# Side-chain choices in a minibinder for adenylate kinase 4

An arginine stands out on one helix of mitochondrial adenylate kinase 4, the target of this study, in a site where many charged residues surround a few leucines. It offers a binder a positive charge, several hydrogen bond donors and a long side chain to lie against.

Target sequence: MASKLLRAVILGPPGSGKGTVCERIAQNFGLQHLSSGHLLRENLKTGTEVGDVAKQYLEKGLLVPDHVITRLMMSELETRSAQHWLLDGFPRTLVQAEALDGICDVDLVISLNIPFETLKDRLSRRWIHPSSGRVYNLDFNPPQVQGIDDITGEPLVQQEDDKPEAVAARLRRYKDAAKPVIELYKSRGVLHQFSGTETNRIWPYVYTLFSNKITPIQSKEAY

Starting minibinder, 85 residues: EEEDEEELDEEEQEELDELLAELFQEFLEALKNGDDEKQEEIYRKMRKLSKKSRKLGKRLTKRVHYLHYREGDDDMDRLTAGDDD

Structure prediction before any mutation:
Amino acid sequence: MASKLLRAVILGPPGSGKGTVCERIAQNFGLQHLSSGHLLRENLKTGTEVGDVAKQYLEKGLLVPDHVITRLMMSELETRSAQHWLLDGFPRTLVQAEALDGICDVDLVISLNIPFETLKDRLSRRWIHPSSGRVYNLDFNPPQVQGIDDITGEPLVQQEDDKPEAVAARLRRYKDAAKPVIELYKSRGVLHQFSGTETNRIWPYVYTLFSNKITPIQSKEAY
Amino acid sequence: EEEDEEELDEEEQEELDELLAELFQEFLEALKNGDDEKQEEIYRKMRKLSKKSRKLGKRLTKRVHYLHYREGDDDMDRLTAGDDD
């Protein structure tokens, strides 16, 4: 029997460690990591039709509507019918999940379930050096000197959306939008929820799950 | 010592937002051209100017930040609206 292509989705709130999990999955299993944010940036860069539509919103200071993101993702996935992929940042809503159904059956959905206080703490302690994009966290990747970038000596900044008051609103919006998506995939038997406060404690279970679906790339990290 | 910064009146605010909108267009052009150095230069200018902006210019600068940096798993909620129809 020929191997079926794996079509996976990862769900997780801001601060959940979703990016780290995605990197580990890509490294260990070779799936195409498809981030909606990255794809939006590439379409803006290359001037695609969908990219130009998104540009019109962004240049007016508006957010890109979810239906434009849906168009973006559907266009990108049509060209990747021969690949295993992992979607990150899409779908975010039930409407988007239903649109994805028009392309394929999703085989596997990972949902990261992290306590609200842990997420709030992580986001509120995240600082960046804007010029370089270097990211620090006061708890687990702190700068050598508080408030100062290690390389340039320039000040670090905290995003307004990472401040405690804004974080709670962001996490609630995520929870409200994600709930019906999680229930949809749960009803289809493809949802796998992973709970914990640390990515390293969640990762072994994620690894086992994917190993049952796709052969791992040989890893030098087995020891 | 401490720097006195007056709030911009409405006319000054509009002029600032127009400047930031022009820089936003220059950023998009630099993005299309693959000119990473120009993208960084424009972002730095926008960030400095946007400290005084209260509306459009601040939003545009925030959009540039997320477009310029490839960081984080939450960049989509900073660029996209919710389903609100």

That arginine, target R41, met the binder's third helix, fourth helix and the loop between them. Each candidate was made from the best design so far, called the parent, and compared with it. All structures and outcomes came from a predictive model, so real binding may differ.

## Y66F + L67M

Y66F + L67M, in the binder's third helix, lowered predicted affinity. Both original residues hydrogen-bonded to target R41 through their backbones, and L67 rested against target L44. The candidate could not be placed reliably, leaving the cause unclear, and was dropped.

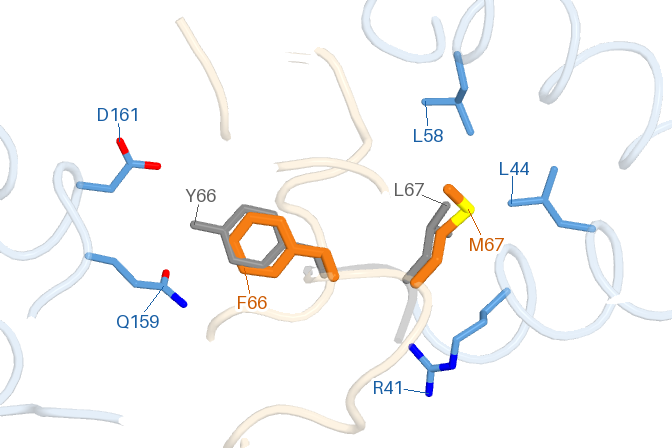
Y66F + L67M near target R41 and L44, with old side chains gray, new ones orange and target residues blue. Dashes in these pictures mark polar contacts in a single prediction; only those that persist from model to model count as bonds in the text.

## Q25R

With Q25R, in the first helix, computed binding stayed about level. Glutamine had hydrogen-bonded to target E59, whereas arginine only lay against it, forming no salt bridge despite the opposite charges. The parent was kept.

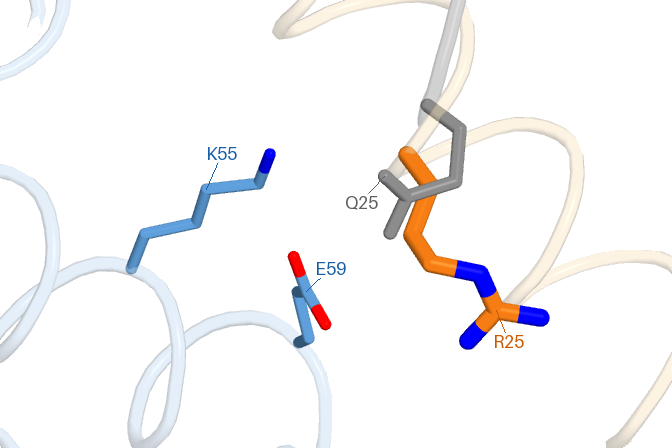
Q25R beside target K55 and E59.

## Y66K + H68L

The third-helix pair Y66K + H68L was predicted to impair binding. Binder H68 had no stable contact, and lysine at 66 put a positive charge at a position near target R41. Repulsion was possible, but the candidate's placement was too uncertain to blame either mutation, and neither was kept.

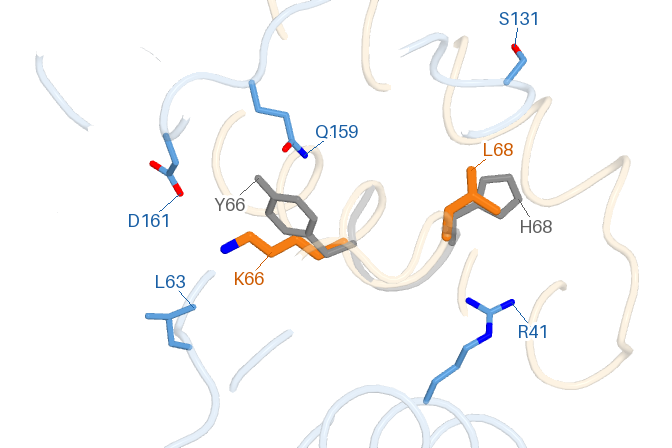
Y66K + H68L with target R41, S131 and D161.

## R70G

Predicted affinity rose with R70G, in the loop before the fourth helix. The binder's arginine had pressed against target R41, bringing two positive charges together. Glycine made no lasting contact, so the gain probably came from relieving that repulsion, perhaps helped by a more flexible loop. This candidate became the parent.

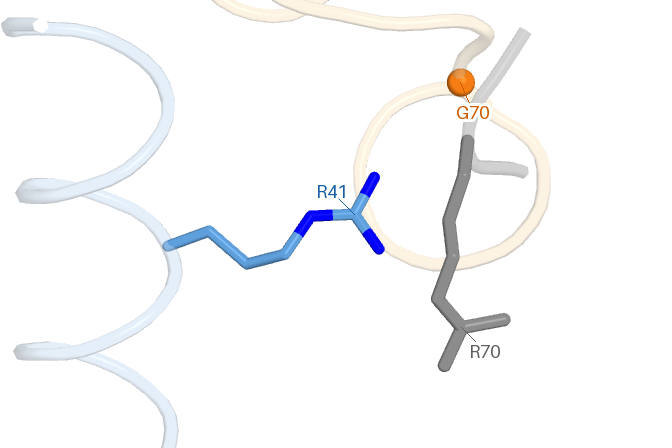
R70G near target R41, with the old binder superimposed on the new pose.

## L79D

L79D, in the fourth helix, left computed binding essentially unchanged. Leucine had touched target L40 and L58 and shared a backbone hydrogen bond with target V64. Aspartate kept none of these, but the binder shifted, and its L31 and Q39 reached target R41, possibly compensating. Leucine was retained.

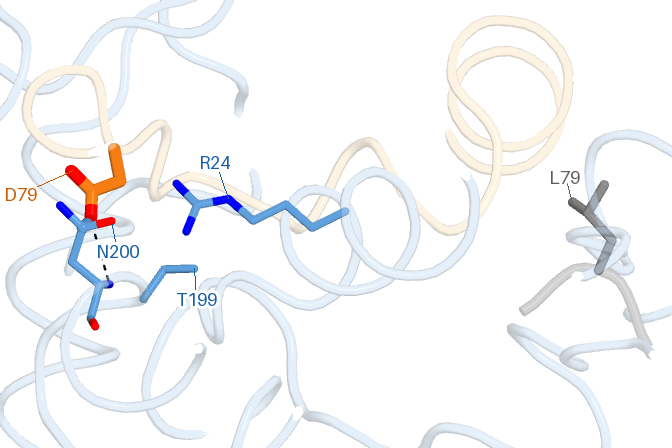
L79D with target R24, T199 and N200, the old binder overlaid on the new pose.

## H65Y

H65Y, in the third helix, sent computed binding sharply up. Histidine had hydrogen-bonded to the backbone of target G133. Tyrosine instead lay against target V135 and Q159 and hydrogen-bonded to the latter. Its larger ring and polar tip apparently suited this mixed surface, and the mutation was carried forward.

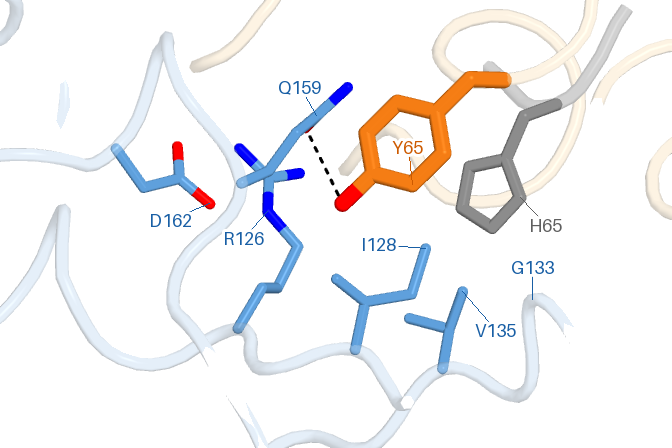
H65Y among target G133, V135 and Q159.

## L79M

By the model, the L79M candidate was far less likely to bind. Methionine preserved the backbone bond to target V64 but leaned on target L58 instead of L40, while binder Y66 lost its bond to target R41. Since aspartate had been tolerated in an earlier parent, losing the L40 contact did not by itself explain the drop. The parent stood.

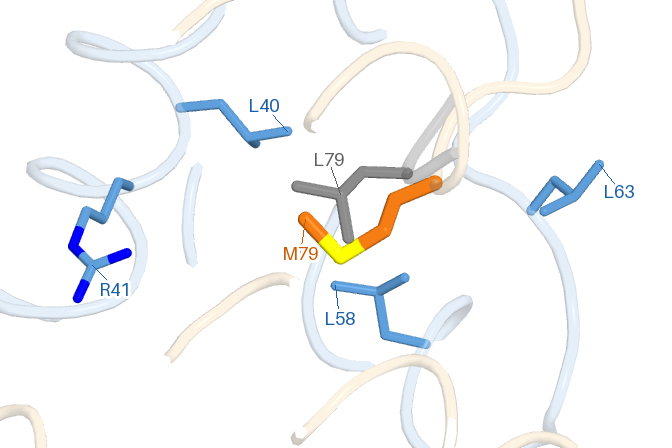
L79M with target L40, R41 and L58.

## A81I

Computed binding went down with A81I, in the fourth helix. Isoleucine kept alanine's backbone bond to target V64 and its contact with target P65, and also reached target D66. A greasy, branched group may have sat poorly beside that carboxylate, though the contacts gave no clear cause. Alanine stayed.

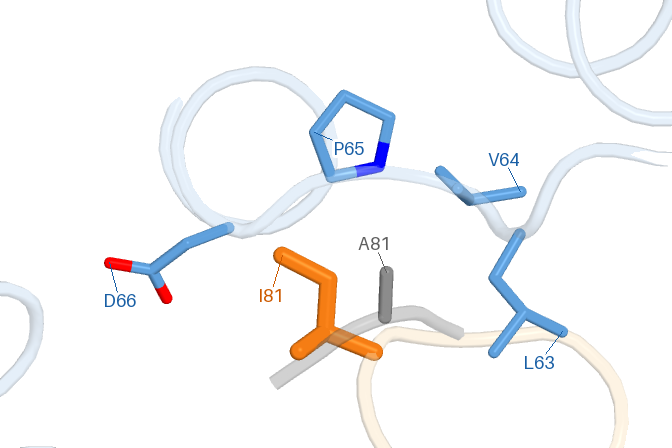
A81I beside target V64, P65 and D66.

## R59Q + G72Y

Predicted affinity fell with R59Q + G72Y. In the third helix, glutamine touched target G61 just as arginine had. In the loop, glycine's backbone bond to target R41 gave way to a tyrosine that hydrogen-bonded to R41 and also covered target G37 and H38. The loop may have lost useful flexibility, but the mutations were not tested apart. Both were discarded.

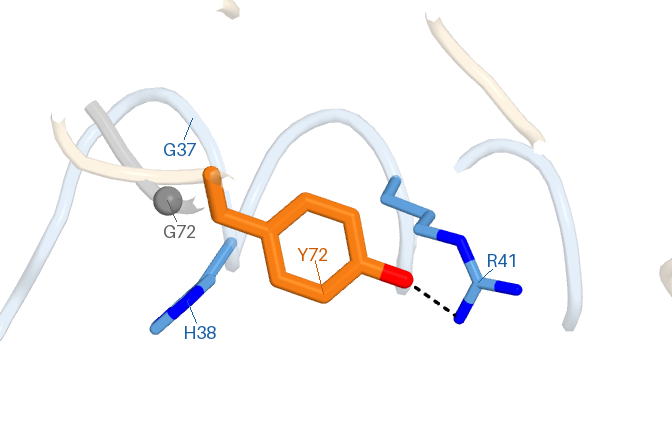
G72Y against target G37, H38 and R41.

## Y65R + M76D + A81H

Together, Y65R + M76D + A81H were predicted to impair binding severely. The binder shifted, and arginine at 65 lacked tyrosine's hydrogen bond to target Q159. Fourth-helix M76 had nestled against target S36, G37 and L40, where aspartate found no stable partner. Histidine at 81 moved onto target R92. The losses at 65 and 76 were both plausible causes, and the parent was unchanged.

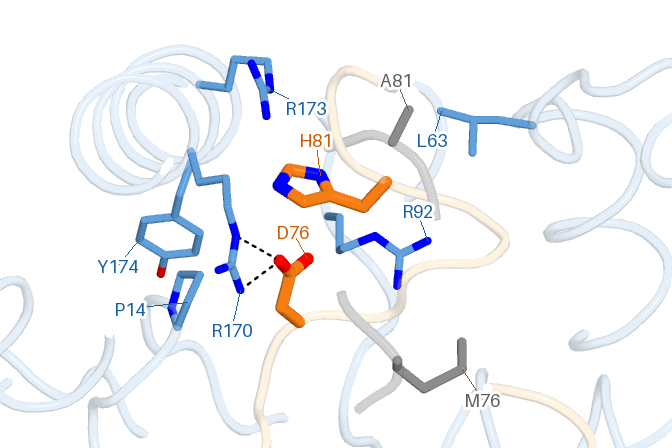
M76D + A81H with target P14, R92 and R173, the old binder overlaid on the new pose.

## M76L + A81H

M76L + A81H made the design more likely to bind, by the model. Leucine kept position 76 nonpolar and settled against target G37, H38 and R41. Histidine traded alanine's contacts with target V64 and P65 for a hydrogen bond to target D66 and contact with target R92. Both were carried forward, their separate contributions unknown. Histidine's presence here suggested that Y65R or M76D had harmed the previous candidate.

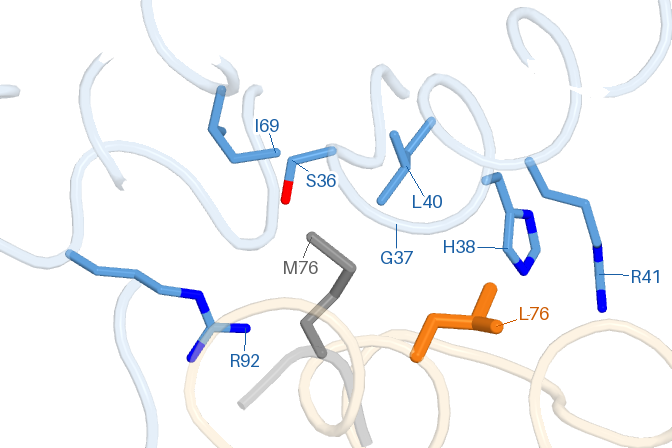
M76L among target G37, H38, L40 and R41.

## G34D

G34D, in the loop after the first helix, made little difference to predicted affinity. Aspartate formed a salt bridge with target K45 where glycine had no regular partner. Such pairs often barely repay the cost of shedding water, which may have applied here. It was not adopted.

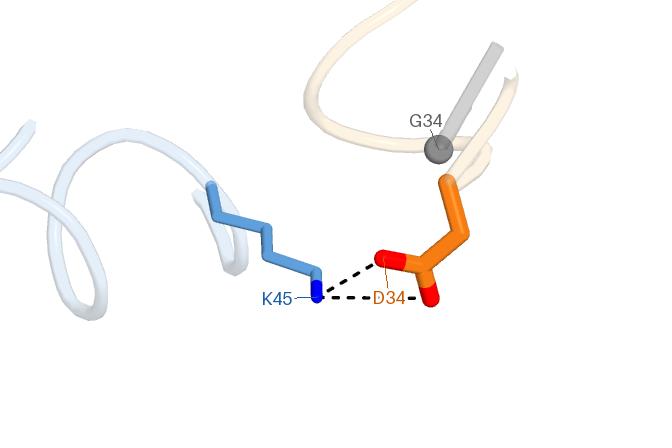
G34D beside target K45.

## L28I + L56Y + G72D

Computed binding went up with L28I + L56Y + G72D. First-helix position 28 still touched target K55. In the third helix, tyrosine kept leucine's contact with target K60, reached G61 and hydrogen-bonded to the backbone of target E59. Aspartate at 72 only grazed target H38, whose bond to the binder backbone passed from G72 to E71. The tyrosine offered a plausible but unisolated explanation, and all three entered the parent.

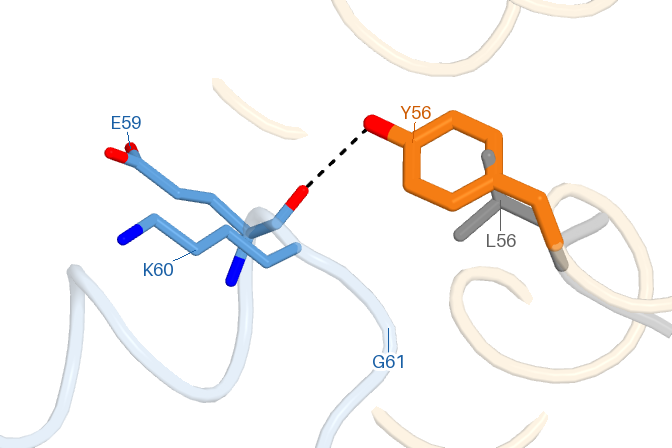
L56Y against target E59, K60 and G61.

## L31Y + L76A

L31Y + L76A caused a steep fall in predicted affinity. In the first helix, tyrosine touched target K45 as leucine had. Alanine at 76 reached only target G37, giving up H38 and R41. That lost packing seemed the likelier cause, although L31Y could have contributed. Neither was retained.

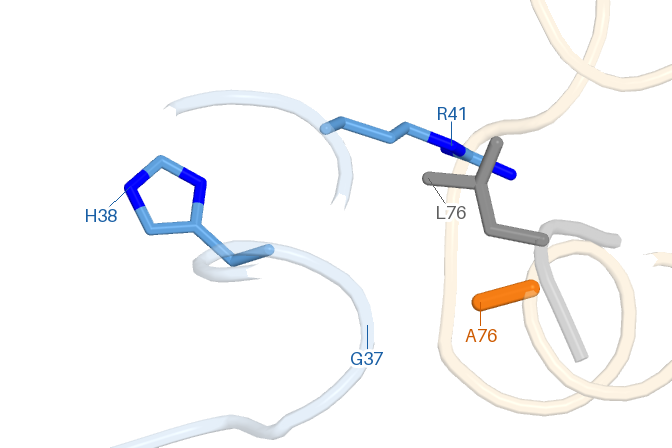
L76A with target G37, H38 and R41.

## K32R

Computed binding held steady with K32R, in the first helix. Arginine kept lysine's contact with target K45, adding a hydrogen bond to the backbone of target L44 and a salt bridge to target D52. These additions brought no evident benefit, so lysine remained.

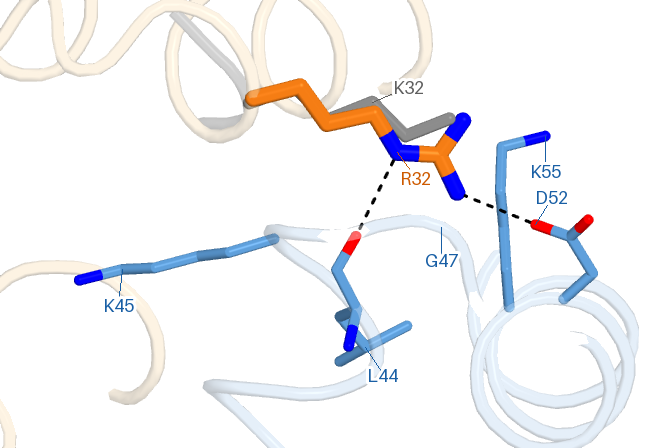
K32R near target L44, K45 and D52.

## E71Q + D73E + L79S

The E71Q + D73E + L79S candidate was much less likely to bind, by the model. The binder shifted, and loop position 71 left target H38 for V135. Fourth-helix D73 had hydrogen-bonded to target S35, S36 and G37 and paired with target K18; the longer glutamate kept most of these bonds but lost the salt bridge. Serine at 79 gave up target L40 and V64. No single loss could be blamed, and the parent was kept.

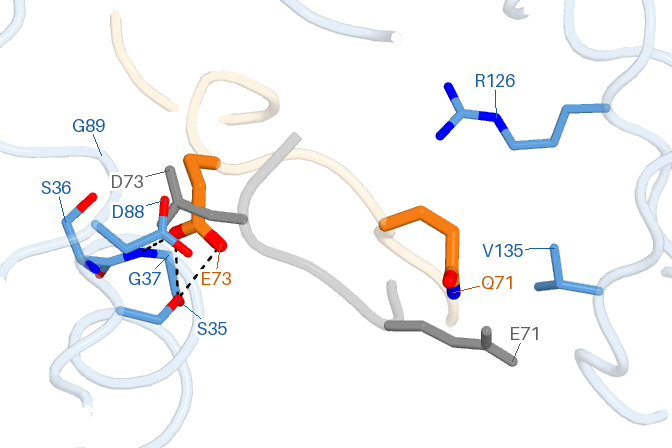
E71Q + D73E with target S35, S36, G37 and V135.

## The resulting design

The best design carried L28I + L56Y + H65Y + R70G + G72D + M76L + A81H. Its predicted binding was far better than that of the start, and its interface was modelled with confidence.

Final sequence: EEEDEEELDEEEQEELDELLAELFQEFIEALKNGDDEKQEEIYRKMRKLSKKSRKYGKRLTKRVYYLHYGEDDDDLDRLTHGDDD

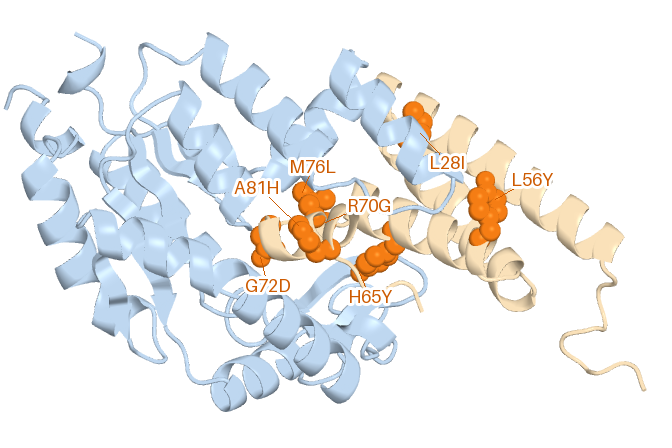
The whole final complex, with the target pale blue, the binder pale orange and side chains that differ from the start as orange spheres.

## What the predictions favored

The clearest preferences came from single mutations: tyrosine at binder position 65, against target Q159 and I128 in the final model, and glycine in place of arginine at 70, beside target R41. Evidence from combinations favored a sizable nonpolar residue at 76, tyrosine at 56 and histidine at 81.

The fourth helix carried much of the modelled interface. Binder D73 and D74 paired with target K18, D75 with target R126 and D77 with target R92, while L79 lay against target L40. The predictions favored keeping this acidic stretch and its leucine, although aspartate at 79 was tolerated in an earlier parent with a shifted pose.

They argued against a positive charge at 70 and methionine at 79, against isoleucine at 81 and, less certainly, against a tiny or charged residue at 76 or the replacement of binder Y66. Extra salt bridges from positions 32 and 34 offered no predicted gain.